Target, gliding motility-associated C-terminal domain-containing protein from bacteria: MKVYKGPDIFVPNAFTPNNDGRNDVLKAIPVGIKVFKYFVIYNRYGEKIFHSTNPSQGWNGNLNGRLQPNGVFVWYAEGEDVNGKLITRKGTVLLLQ

Starting antibody Fv, with its heavy (H:) and light (L:) chains each numbered sequentially: VH: QVQLVQSGAEVKKPGSSVKVSCKASGGTFNFYRMSWVRQAPGQGLEWMGWIMFGVSDPNYAQKFQGRVIITADESSNTAYMELNSLKSEDTAVYYCAKDLDDDSFDENSELTPPMAIWGQGTMVTVSS VL: DIVLTQTPLSLPVSLGDQASISCRSSQSLLGSDGNTNLHWYLQKPGQSPKLLIYKVSNRASGVPDRFSGSGSGTDFTLKISRVEAEDLGVYFCSQIYSASSVTFGAGTKLELK

Structure prediction before any mutation:
């Protein structure tokens, strides 16, 4: 359970897209966000591998039907709180197979 | 080093349109924010809008909604600002400005410096 | 729209003086997340603006430590502890509260007496 510290967008730091029903999809978790704008993921070479404007949609570790290699990916997410303030977050995520 | 190079000065007639380009070099990711800001002679700075490379939705200042179109070409790292229905009060220097590339991976960091790198400016003169 | 009111609009100084520039926002810039996107730029004659201070008090790379920013809520201050010739020009505060509302103050011209 996280202590609420105001509007935020959380993304897990690792996930395991191995189809075992656990941690198979990486999602942004908006809290106190009225308007979700985007969640994007890039590989370490700067290539965009996932983009969504729907917070219910997540990345399953694939690009064009190919599971990406184990490694670190960079994500960005942005939304607006109830007052219209822009909330921008970034981080890394570890893909484990 | 990151640099922004803008297209050259333009002289336009009222009622016409102008499209200014801004090419970035030196970025490590194709995800960054590019703003357009103008400055009329002897006046202050006026933000027009921005676009996020990697996300195709631009955002516009209310004053320019309907007259400005901001686009990006990710393959060439070039942003464009098109201003339509030009009037004499649109005479200004038009700047592009880019957020600094972020090499930090702090999950809660919002310390990315905004509009940290500026183009040289493009003078647009609107005269009859 | 969030209005930023800078005072003074012109600030005559002698080299070596301390200078202080105020920026007041028409509404609080403190977000419910605790962040404040209030920034300072310097534009020297004939040049593009340059970022000095971001998020109230963070100096941009290469900015001397004689520049400092402070404030909260609606009231913000840029200070220069010892003005040098290269500090002359127009200072702008700027805010980013929402994706469609980015504004600048009118500017403060720092000039020799």
């Amino acid at each position: 359970m996280k202590v609420y510290k105001g509007p935020d967008i959380f993304v897990p730091n690792a996930f395991t897209p191995n189809n075992d029903g656990r941690n198979d999809v990486l999602k942004a978790i908006p809290v106190g966000i009225k308007v979700f704008k985007y969640f994007v993921i890039y590989n370490r070479y700067g290539e965009k591998i996932f983009h969504s404007t729907n917070p219910s949609q997540g990345w399953n570790g694939n690009l064009n039907g190919r599971l990406q290699p184990n490694g670190v990916f960079v994500w960005y997410a942005e939304g607006e709180d109830v007052n219209g303030k822009l909330i921008t977050r970034k981080g890394t995520v570890l893909l484990l197979q | 080093q990151v640099q922004l190079v803008q297209s050259g000065a333009e002289v336009k007639k009222p009622g016409s349109s102008v499209k200014v380009s801004c090419k970035a070099s030196g970025g490590t990711f194709n995800f960054y924010r590019m703003s357009w800001v103008r400055q009329a002679p002897g006046q202050g700075l006026e933000w027009m809008g921005w676009i996020m490379f990697g996300v195709s939705d631009p955002n516009y200042a209310q004053k320019f909604q309907g007259r400005v179109i901001i686009t990006a070409d990710e393959s060439s790292n070039t942003a464009y600002m098109e201003l339509n229905s030009l009037k004499s009060e649109d005479t200004a220097v038009y700047y592009c400005a880019k957020d600094l590339d972020d090499d930090s991976f702090d999950e809660n960091s919002e310390l990315t410096p905004p509009m940290a790198i500026w183009g040289q400016g493009t003078m647009v003169t609107v005269s009859s | 729209d969030i209005v930023l009111t800078q005072t003074p609009l012109s600030l005559p100084v002698s080299l070596g003086d301390q200078a202080s520039i105020s920026c007041r926002s028409s509404q609080s810039l403190l977000g419910s997340d605790g962040n404040t996107n209030l920034h300072w730029y310097l534009q020297k004659p004939g040049q593009s603006p340059k970022l000095l201070i971001y998020k109230v008090s963070n100096r941009a790379s290469g900015v001397p430590d004689r520049f400092s920013g402070s404030g909260s809520g609606t009231d913000f201050t840029l200070k220069i502890s010892r003005v040098e010739a290269e500090d002359l020009g127009v200072y702008f505060c700027s805010q980013i509260y929402s994706a469609s509302s980015v504004t600048f103050g009118a500017g403060t011209k720092l000039e020799l007496k």

All structures and binding effects described here are computational predictions, not measurements.

## Variant 1

H:F31L replaces a phenylalanine that packs against target Y38, V40, Y42 and Y76. Calculations indicate that the mutation disfavors complex formation, so the starting design remains the current lead. No reliable pose emerges, but with these neighboring loops, leucine may cover the aromatic patch less well.

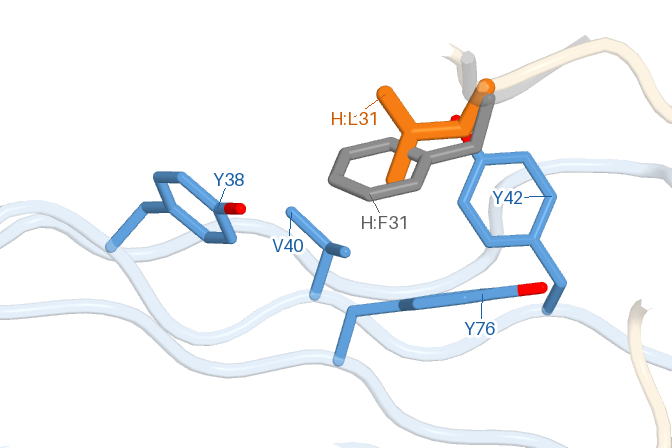
H:F31L overlaid on the earlier pose beside target Y38, V40, Y42 and Y76, with the old side chain gray, the new one orange and the target blue. In every panel, a dashed line is a polar contact in that particular model; the description keeps to bonds found in a majority of the models.

## Variant 2

H:N108D is built from the current lead, where the asparagine grazes target D8 and R89. It is predicted to be the weaker binder. Its placement is uncertain, though a new negative charge near target D8 could be unfavorable.

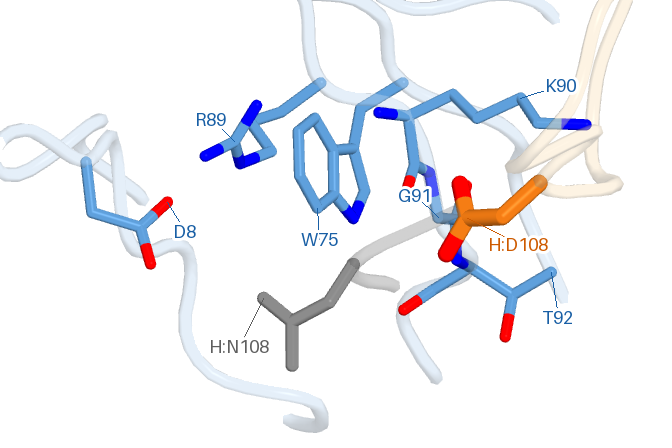
H:N108D overlaid near target D8, R89 and K90.

## Variant 3

H:E110D shortens the salt-bridge partner of target R89. Alongside it, L:G31Y changes a residue grazing target K85, and L:S100Y one without steady contact. Should these be adopted, the target is expected to be held far more weakly. The pose is unresolved; a shorter acid or added bulk could be responsible.

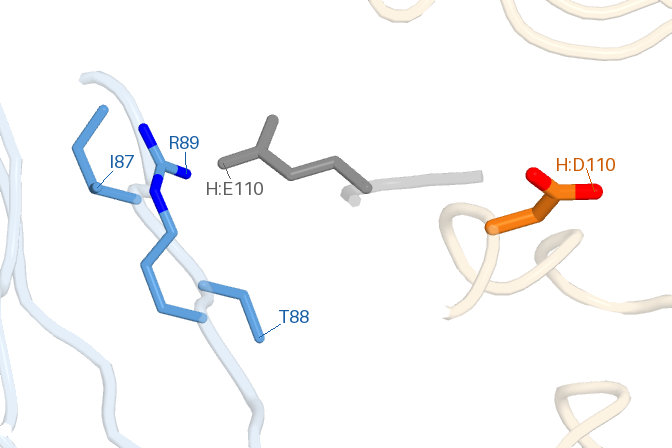
H:E110D overlaid near target I87, T88 and R89.

## Variant 4

This variant combines H:N59Q, H:S104Y, H:T112H and L:Y97H. H:N59 brushes target K37, H:S104 makes a backbone hydrogen bond to target K90, and H:T112 has no steady contact. L:Y97 packs on target K85 and pairs backbones with L86. Judged against the current lead, the set confers greatly diminished predicted binding. Without a dependable pose, no single mutation can be blamed.

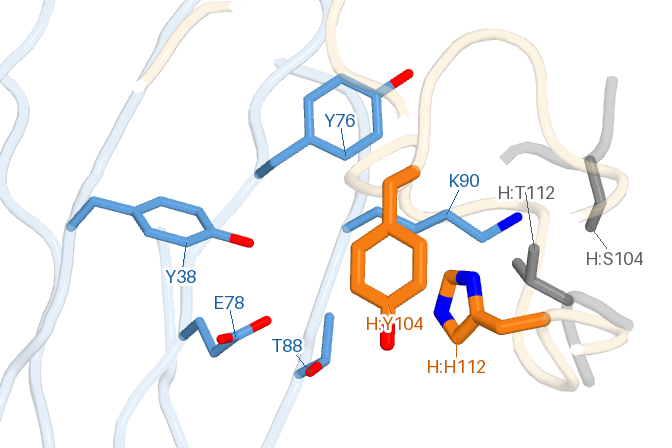
H:S104Y and H:T112H overlaid near target Y76, E78, T88 and K90.

## Variant 5

H:F31S changes the ring on the target's aromatic patch, H:E110Y the acid paired with target R89, and L:G31S the glycine beside target K85. For this variant, predicted affinity declines sharply. The model finds no convincing pose, plausibly because hydrophobic packing and a salt bridge are removed together.

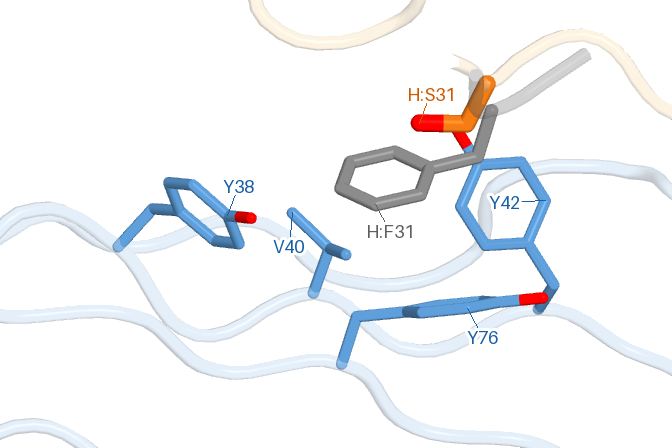
H:F31S overlaid against target Y38, V40, Y42 and Y76.

## Variant 6

L:S32R replaces a serine that packs on target P7 and hydrogen-bonds to D81. It comes with H:D106I, L:G31S and L:S98K, whose original residues lightly touch target K90, K85 and G84/L86, respectively. With these installed, the antibody is predicted to be a much inferior binder. Its pose is undetermined, but removing an acid and adding two bases may suit this lysine-rich surface poorly.

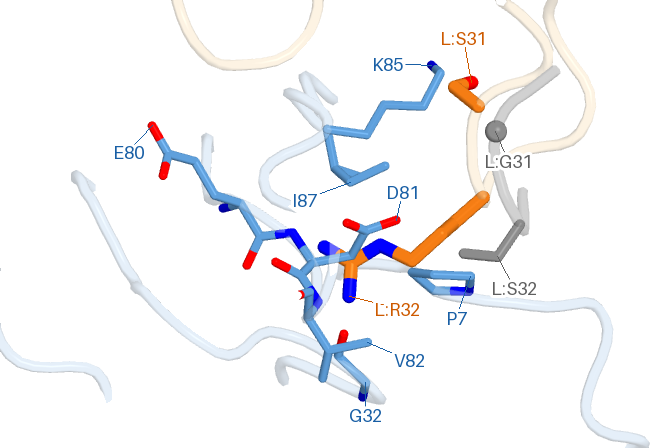
L:S32R and L:G31S overlaid near target P7, D81 and K85.

## Variant 7

L:S32Y, L:Y97E and L:S98H alter residues that meet target P7/D81, K85/L86 and G84/L86, respectively. Calculations indicate that they strongly disfavor complex formation. No trustworthy pose results. Enlarging both serines may crowd the interface, while glutamate gives up the tyrosine's flat packing surface.

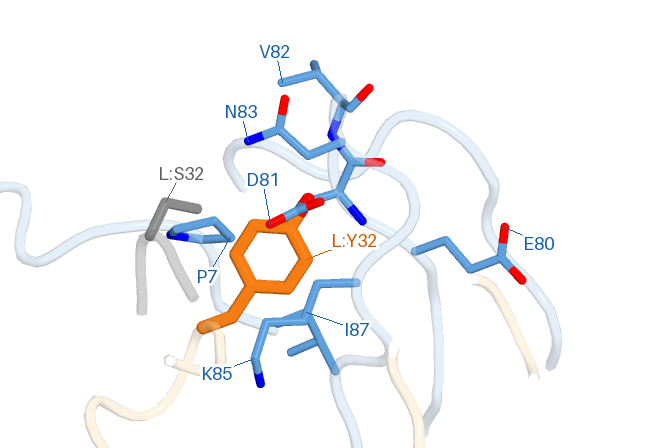
L:S32Y overlaid near target P7, D81 and K85.

## Variant 8

L:S98R is made alone on the current lead, at the serine grazing target G84 and L86. It is predicted to be much the weaker binder, with no settled pose. A light contact need not mean spare room: arginine may be too large here, or repelled by target K85. The lysine and histidine variants fit that reading, although they carry other mutations.

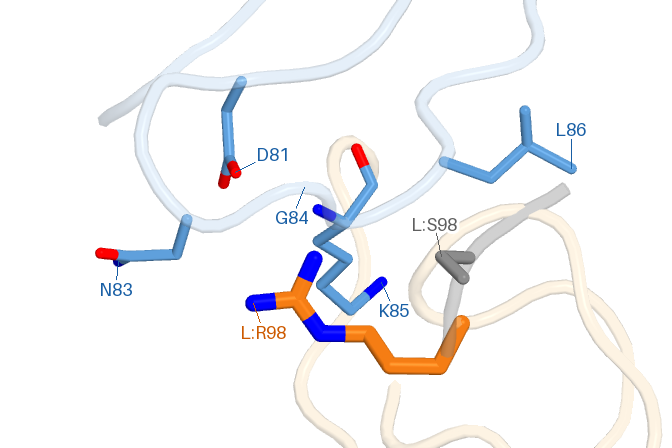
L:S98R overlaid near target G84, K85 and L86.

## Variant 9

H:E110D and L:Y97H revisit the partners of target R89 and K85/L86. They join L:N35W and L:A99Y, at residues that skim target K85 and E80/L86, respectively. Should all four be adopted, the modelled grip on the target is far weaker. The complex cannot be placed confidently; two large new rings might crowd it, but the causes are inseparable.

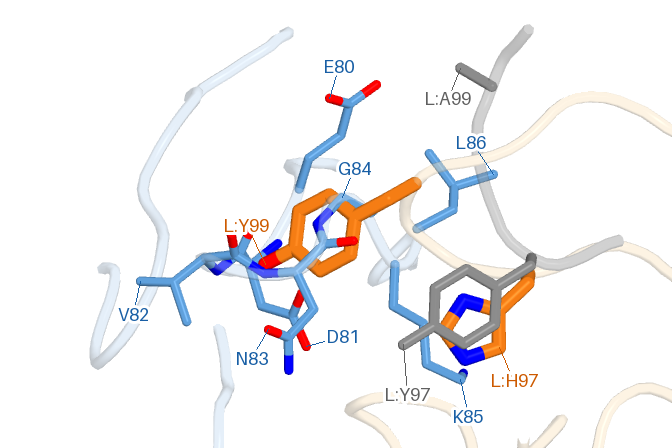
L:A99Y and L:Y97H overlaid near target E80, K85 and L86.

## Variant 10

L:D33Y replaces an aspartate that forms salt bridges with target K85 and R89. Judged against the current lead, it confers greatly diminished predicted binding. No reliable pose remains. The likely reason is that a neutral side chain cannot balance those two positive charges.

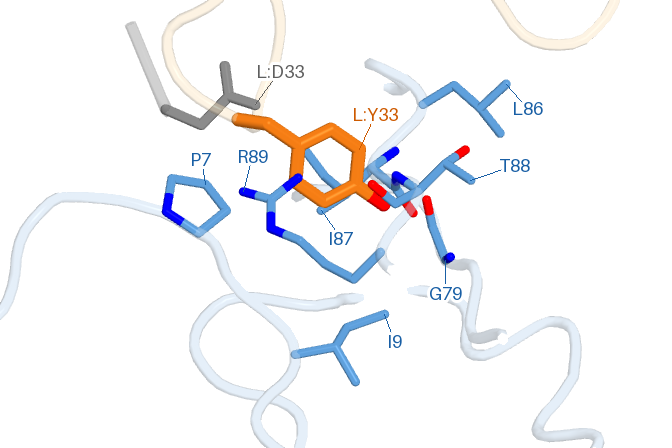
L:D33Y overlaid near target P7, I87 and R89.

## Variant 11

H:F29N changes a phenylalanine with no steady target contact. Predicted affinity holds about steady, and the starting design stays the current lead. The pose shifts, with H:N29 grazing target K48 and H:F31 packing against it, apparently for little net gain.

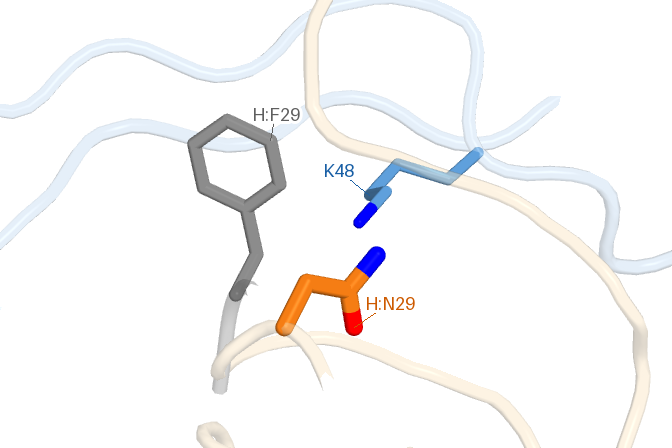
H:F29N near target K48, with the old binder overlaid on the new pose.

## Variant 12

H:G54N changes a glycine whose backbone hydrogen-bonds to target K48. H:V55Y changes a valine packed on target Y38, and H:D102E an aspartate paired with target K90. With these installed, the antibody is expected to be a far inferior binder. No clear pose emerges, but all three enlarge residues already in contact, which may spoil their fit.

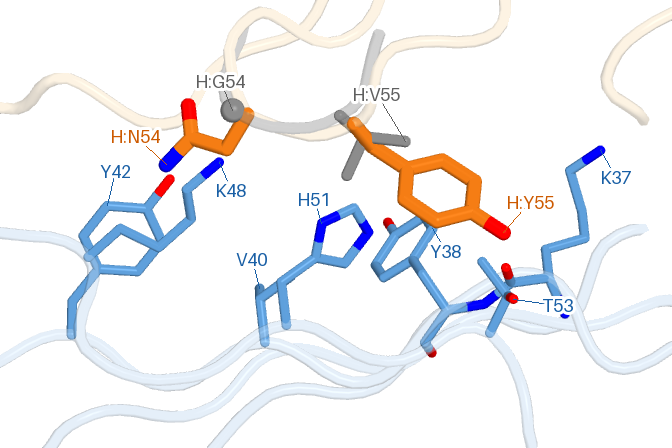
H:V55Y and H:G54N overlaid near target Y38, K48 and H51.

## Variant 13

H:S104Y is now made alone, at the serine with a backbone hydrogen bond to target K90. Calculations indicate that it favors complex formation, and it becomes the current lead. In a shifted pose, the tyrosine hydrogen-bonds to the backbone of target R44 and G46 and packs on R44 and V74. H:F29 also gains packing on target Y42 and Y76. Tyrosine's reach and the new seating probably both help, and the loss in variant 4 likely reflects its companion mutations.

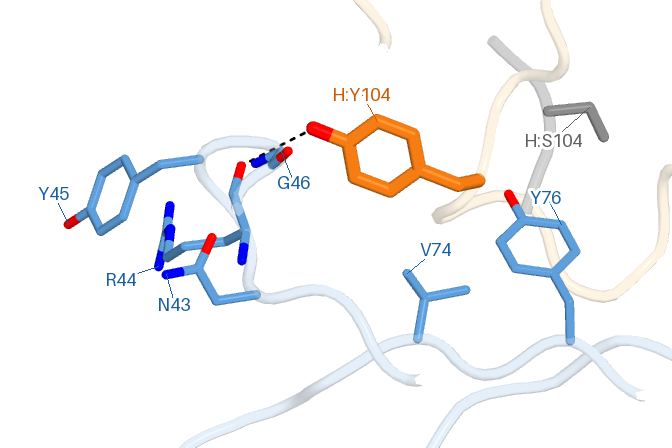
H:S104Y near target R44, G46 and V74, with the old binder overlaid on the new pose.

## Variant 14

H:F29L, L:D33L and L:I96V are built into the current lead. There, H:F29 packs on target Y42, G46 and Y76, L:D33 bridges target K85 and R89, and L:I96 lacks steady contact. The variant is the weaker predicted binder and is set aside.

H:L29 and L:V96 make no steady contact, and L:L33 only grazes target R89. As the pose shifts, H:Y104 loses its packing on target V74, and H:F105 replaces H:D102 in packing on target K90. The lost salt bridges are a plausible cause, echoing variant 10, though the lost ring may also matter.

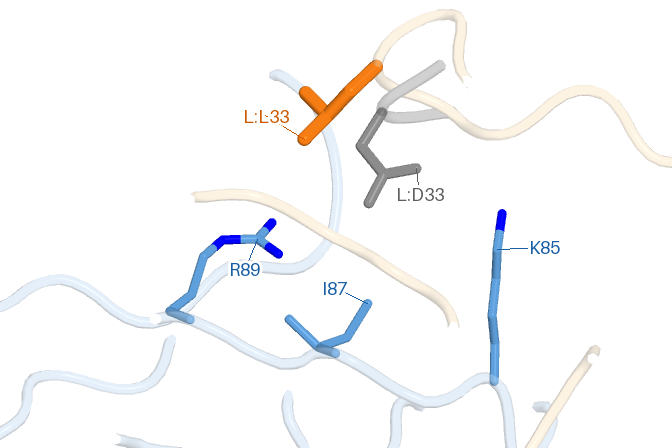
L:D33L beside target K85, I87 and R89.

## Variant 15

H:F29W enlarges the ring on target Y42, G46 and Y76. It comes with H:F53V, H:N108G and H:L111M, at positions without steady contact in the current lead. Should these be adopted, the target is predicted to be held more tightly, so all four are carried forward. Tryptophan keeps the packing on target Y42 and G46 and adds a hydrogen bond to Y76. That bond may help, but the other three, though still without steady contact, could reshape their loops.

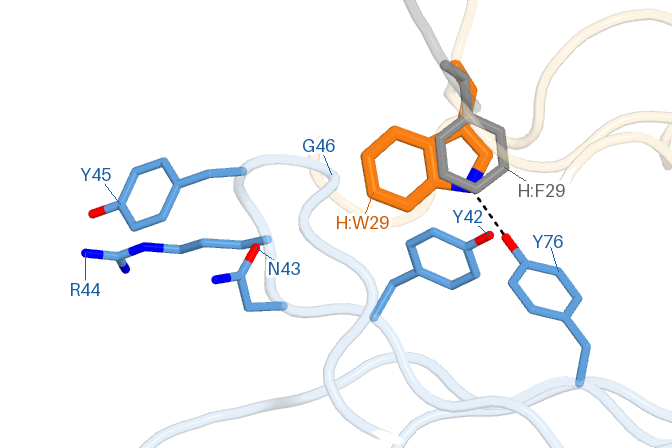
H:F29W beside target Y42, G46 and Y76.

## Variant 16

H:F31L returns, at the ring packed on target Y38, V40, Y42 and Y76. It joins H:P113L and H:P114A, which replace prolines lacking steady contact. Judged against the current lead, the trio confers improved predicted binding and takes its place.

H:L31 packs on target Y38 and Y76, H:L113 brushes target L86 and T88, and H:A114 has no steady contact. H:W29 loses its contacts, while H:N30 takes over at target Y42 and Y76 with hydrogen bonds. Removing the prolines may let the third heavy-chain loop settle differently. The contrast with variant 1 suggests that leucine's effect depends on its surroundings.

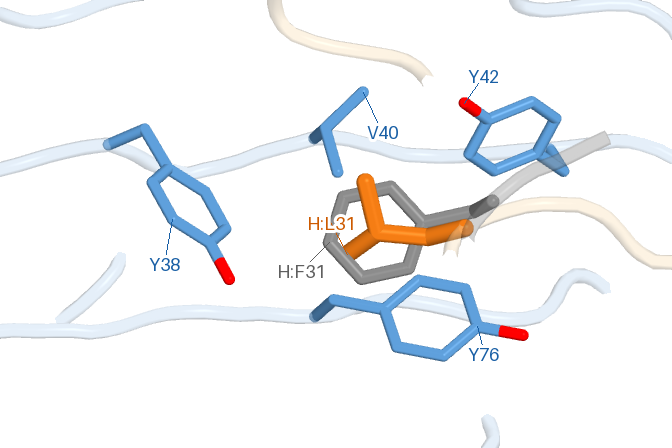
H:F31L beside target Y38, V40, Y42 and Y76.

## Variant 17

H:Y104N changes the tyrosine, which now makes a backbone hydrogen bond to target K90. H:P58T and H:D106E alter residues without steady contact. Predicted affinity holds roughly steady, and the current lead is kept.

H:N104 preserves the backbone bond, which needs no ring. H:E106 grazes target K90, while H:T58 still lacks steady contact. H:L31, H:D57 and H:G108 gain contacts with target Y42, K37 and K90, respectively, perhaps offsetting H:N30's loss of target Y76.

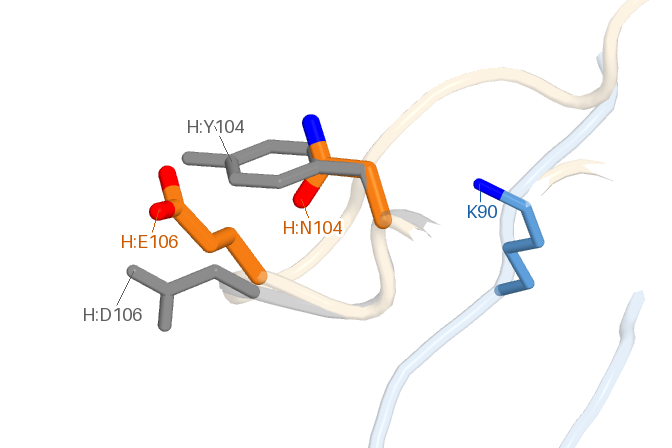
H:Y104N and H:D106E beside target K90.

## Variant 18

H:N30S shortens a residue that packs on and hydrogen-bonds to target Y42 and Y76. H:D106E and H:T112I change residues without steady contact. With these installed, the antibody is predicted to be a roughly equivalent binder, so the current lead stays. Serine retains packing on target Y42 and the bond to Y76, and the other two remain uninvolved. New packing of H:L31 on target Y42 may compensate for the contacts lost.

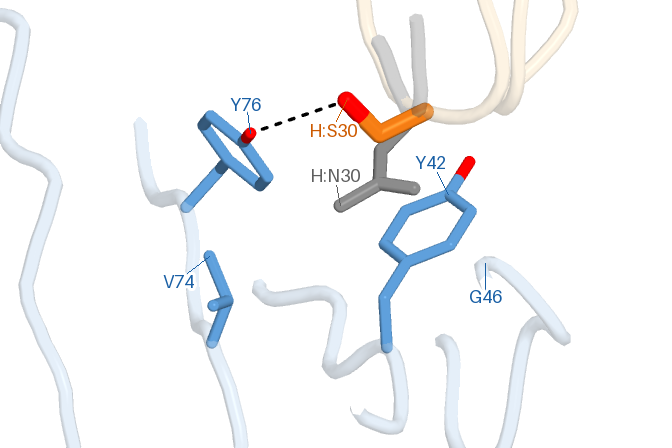
H:N30S beside target Y42, G46 and Y76.

## What the predictions favor

The overall best is variant 16, with much better predicted binding than the start and a confidently modelled interface. It carries H:F29W, H:F31L, H:F53V, H:S104Y, H:N108G, H:L111M, H:P113L and H:P114A.

Final sequence: VH: QVQLVQSGAEVKKPGSSVKVSCKASGGTWNLYRMSWVRQAPGQGLEWMGWIMVGVSDPNYAQKFQGRVIITADESSNTAYMELNSLKSEDTAVYYCAKDLDDDYFDEGSEMTLAMAIWGQGTMVTVSS VL: DIVLTQTPLSLPVSLGDQASISCRSSQSLLGSDGNTNLHWYLQKPGQSPKLLIYKVSNRASGVPDRFSGSGSGTDFTLKISRVEAEDLGVYFCSQIYSASSVTFGAGTKLELK

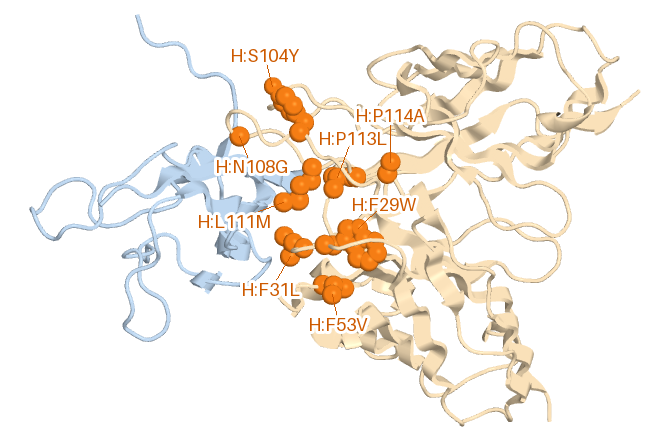
The final complex, with the target pale blue, the binder pale orange and side chains that differ from the start as orange spheres.

The predictions favor hydrophobic cover for target Y38, V40, V74 and Y76, shared among H:L31, H:M52, H:V55, H:F105 and H:M111, which now packs on the target too. A small polar residue at H:30 supplies hydrogen bonding at this patch's edge. Tyrosine at H:104 helps when introduced, although asparagine can later maintain the backbone bond to target K90. Aromatic H:W50 and L:Y97 cover target L86 and K85.

Around this packing, the models favor complementary charges. L:D33 pairs with target K85, H:E110 with R89, H:D102 with K90, H:D57 with K37, H:E74 with K48, and H:R33 with E78.

The clearest things to avoid are removing the acid at L:33 and placing a large, basic residue at L:98. An acid at H:108 is also disfavored in the starting design. Added bulk at L:32, H:54 and H:55 looks risky, though it appears only in combinations. The predicted gains all come from heavy-chain mutations, with the light chain left intact.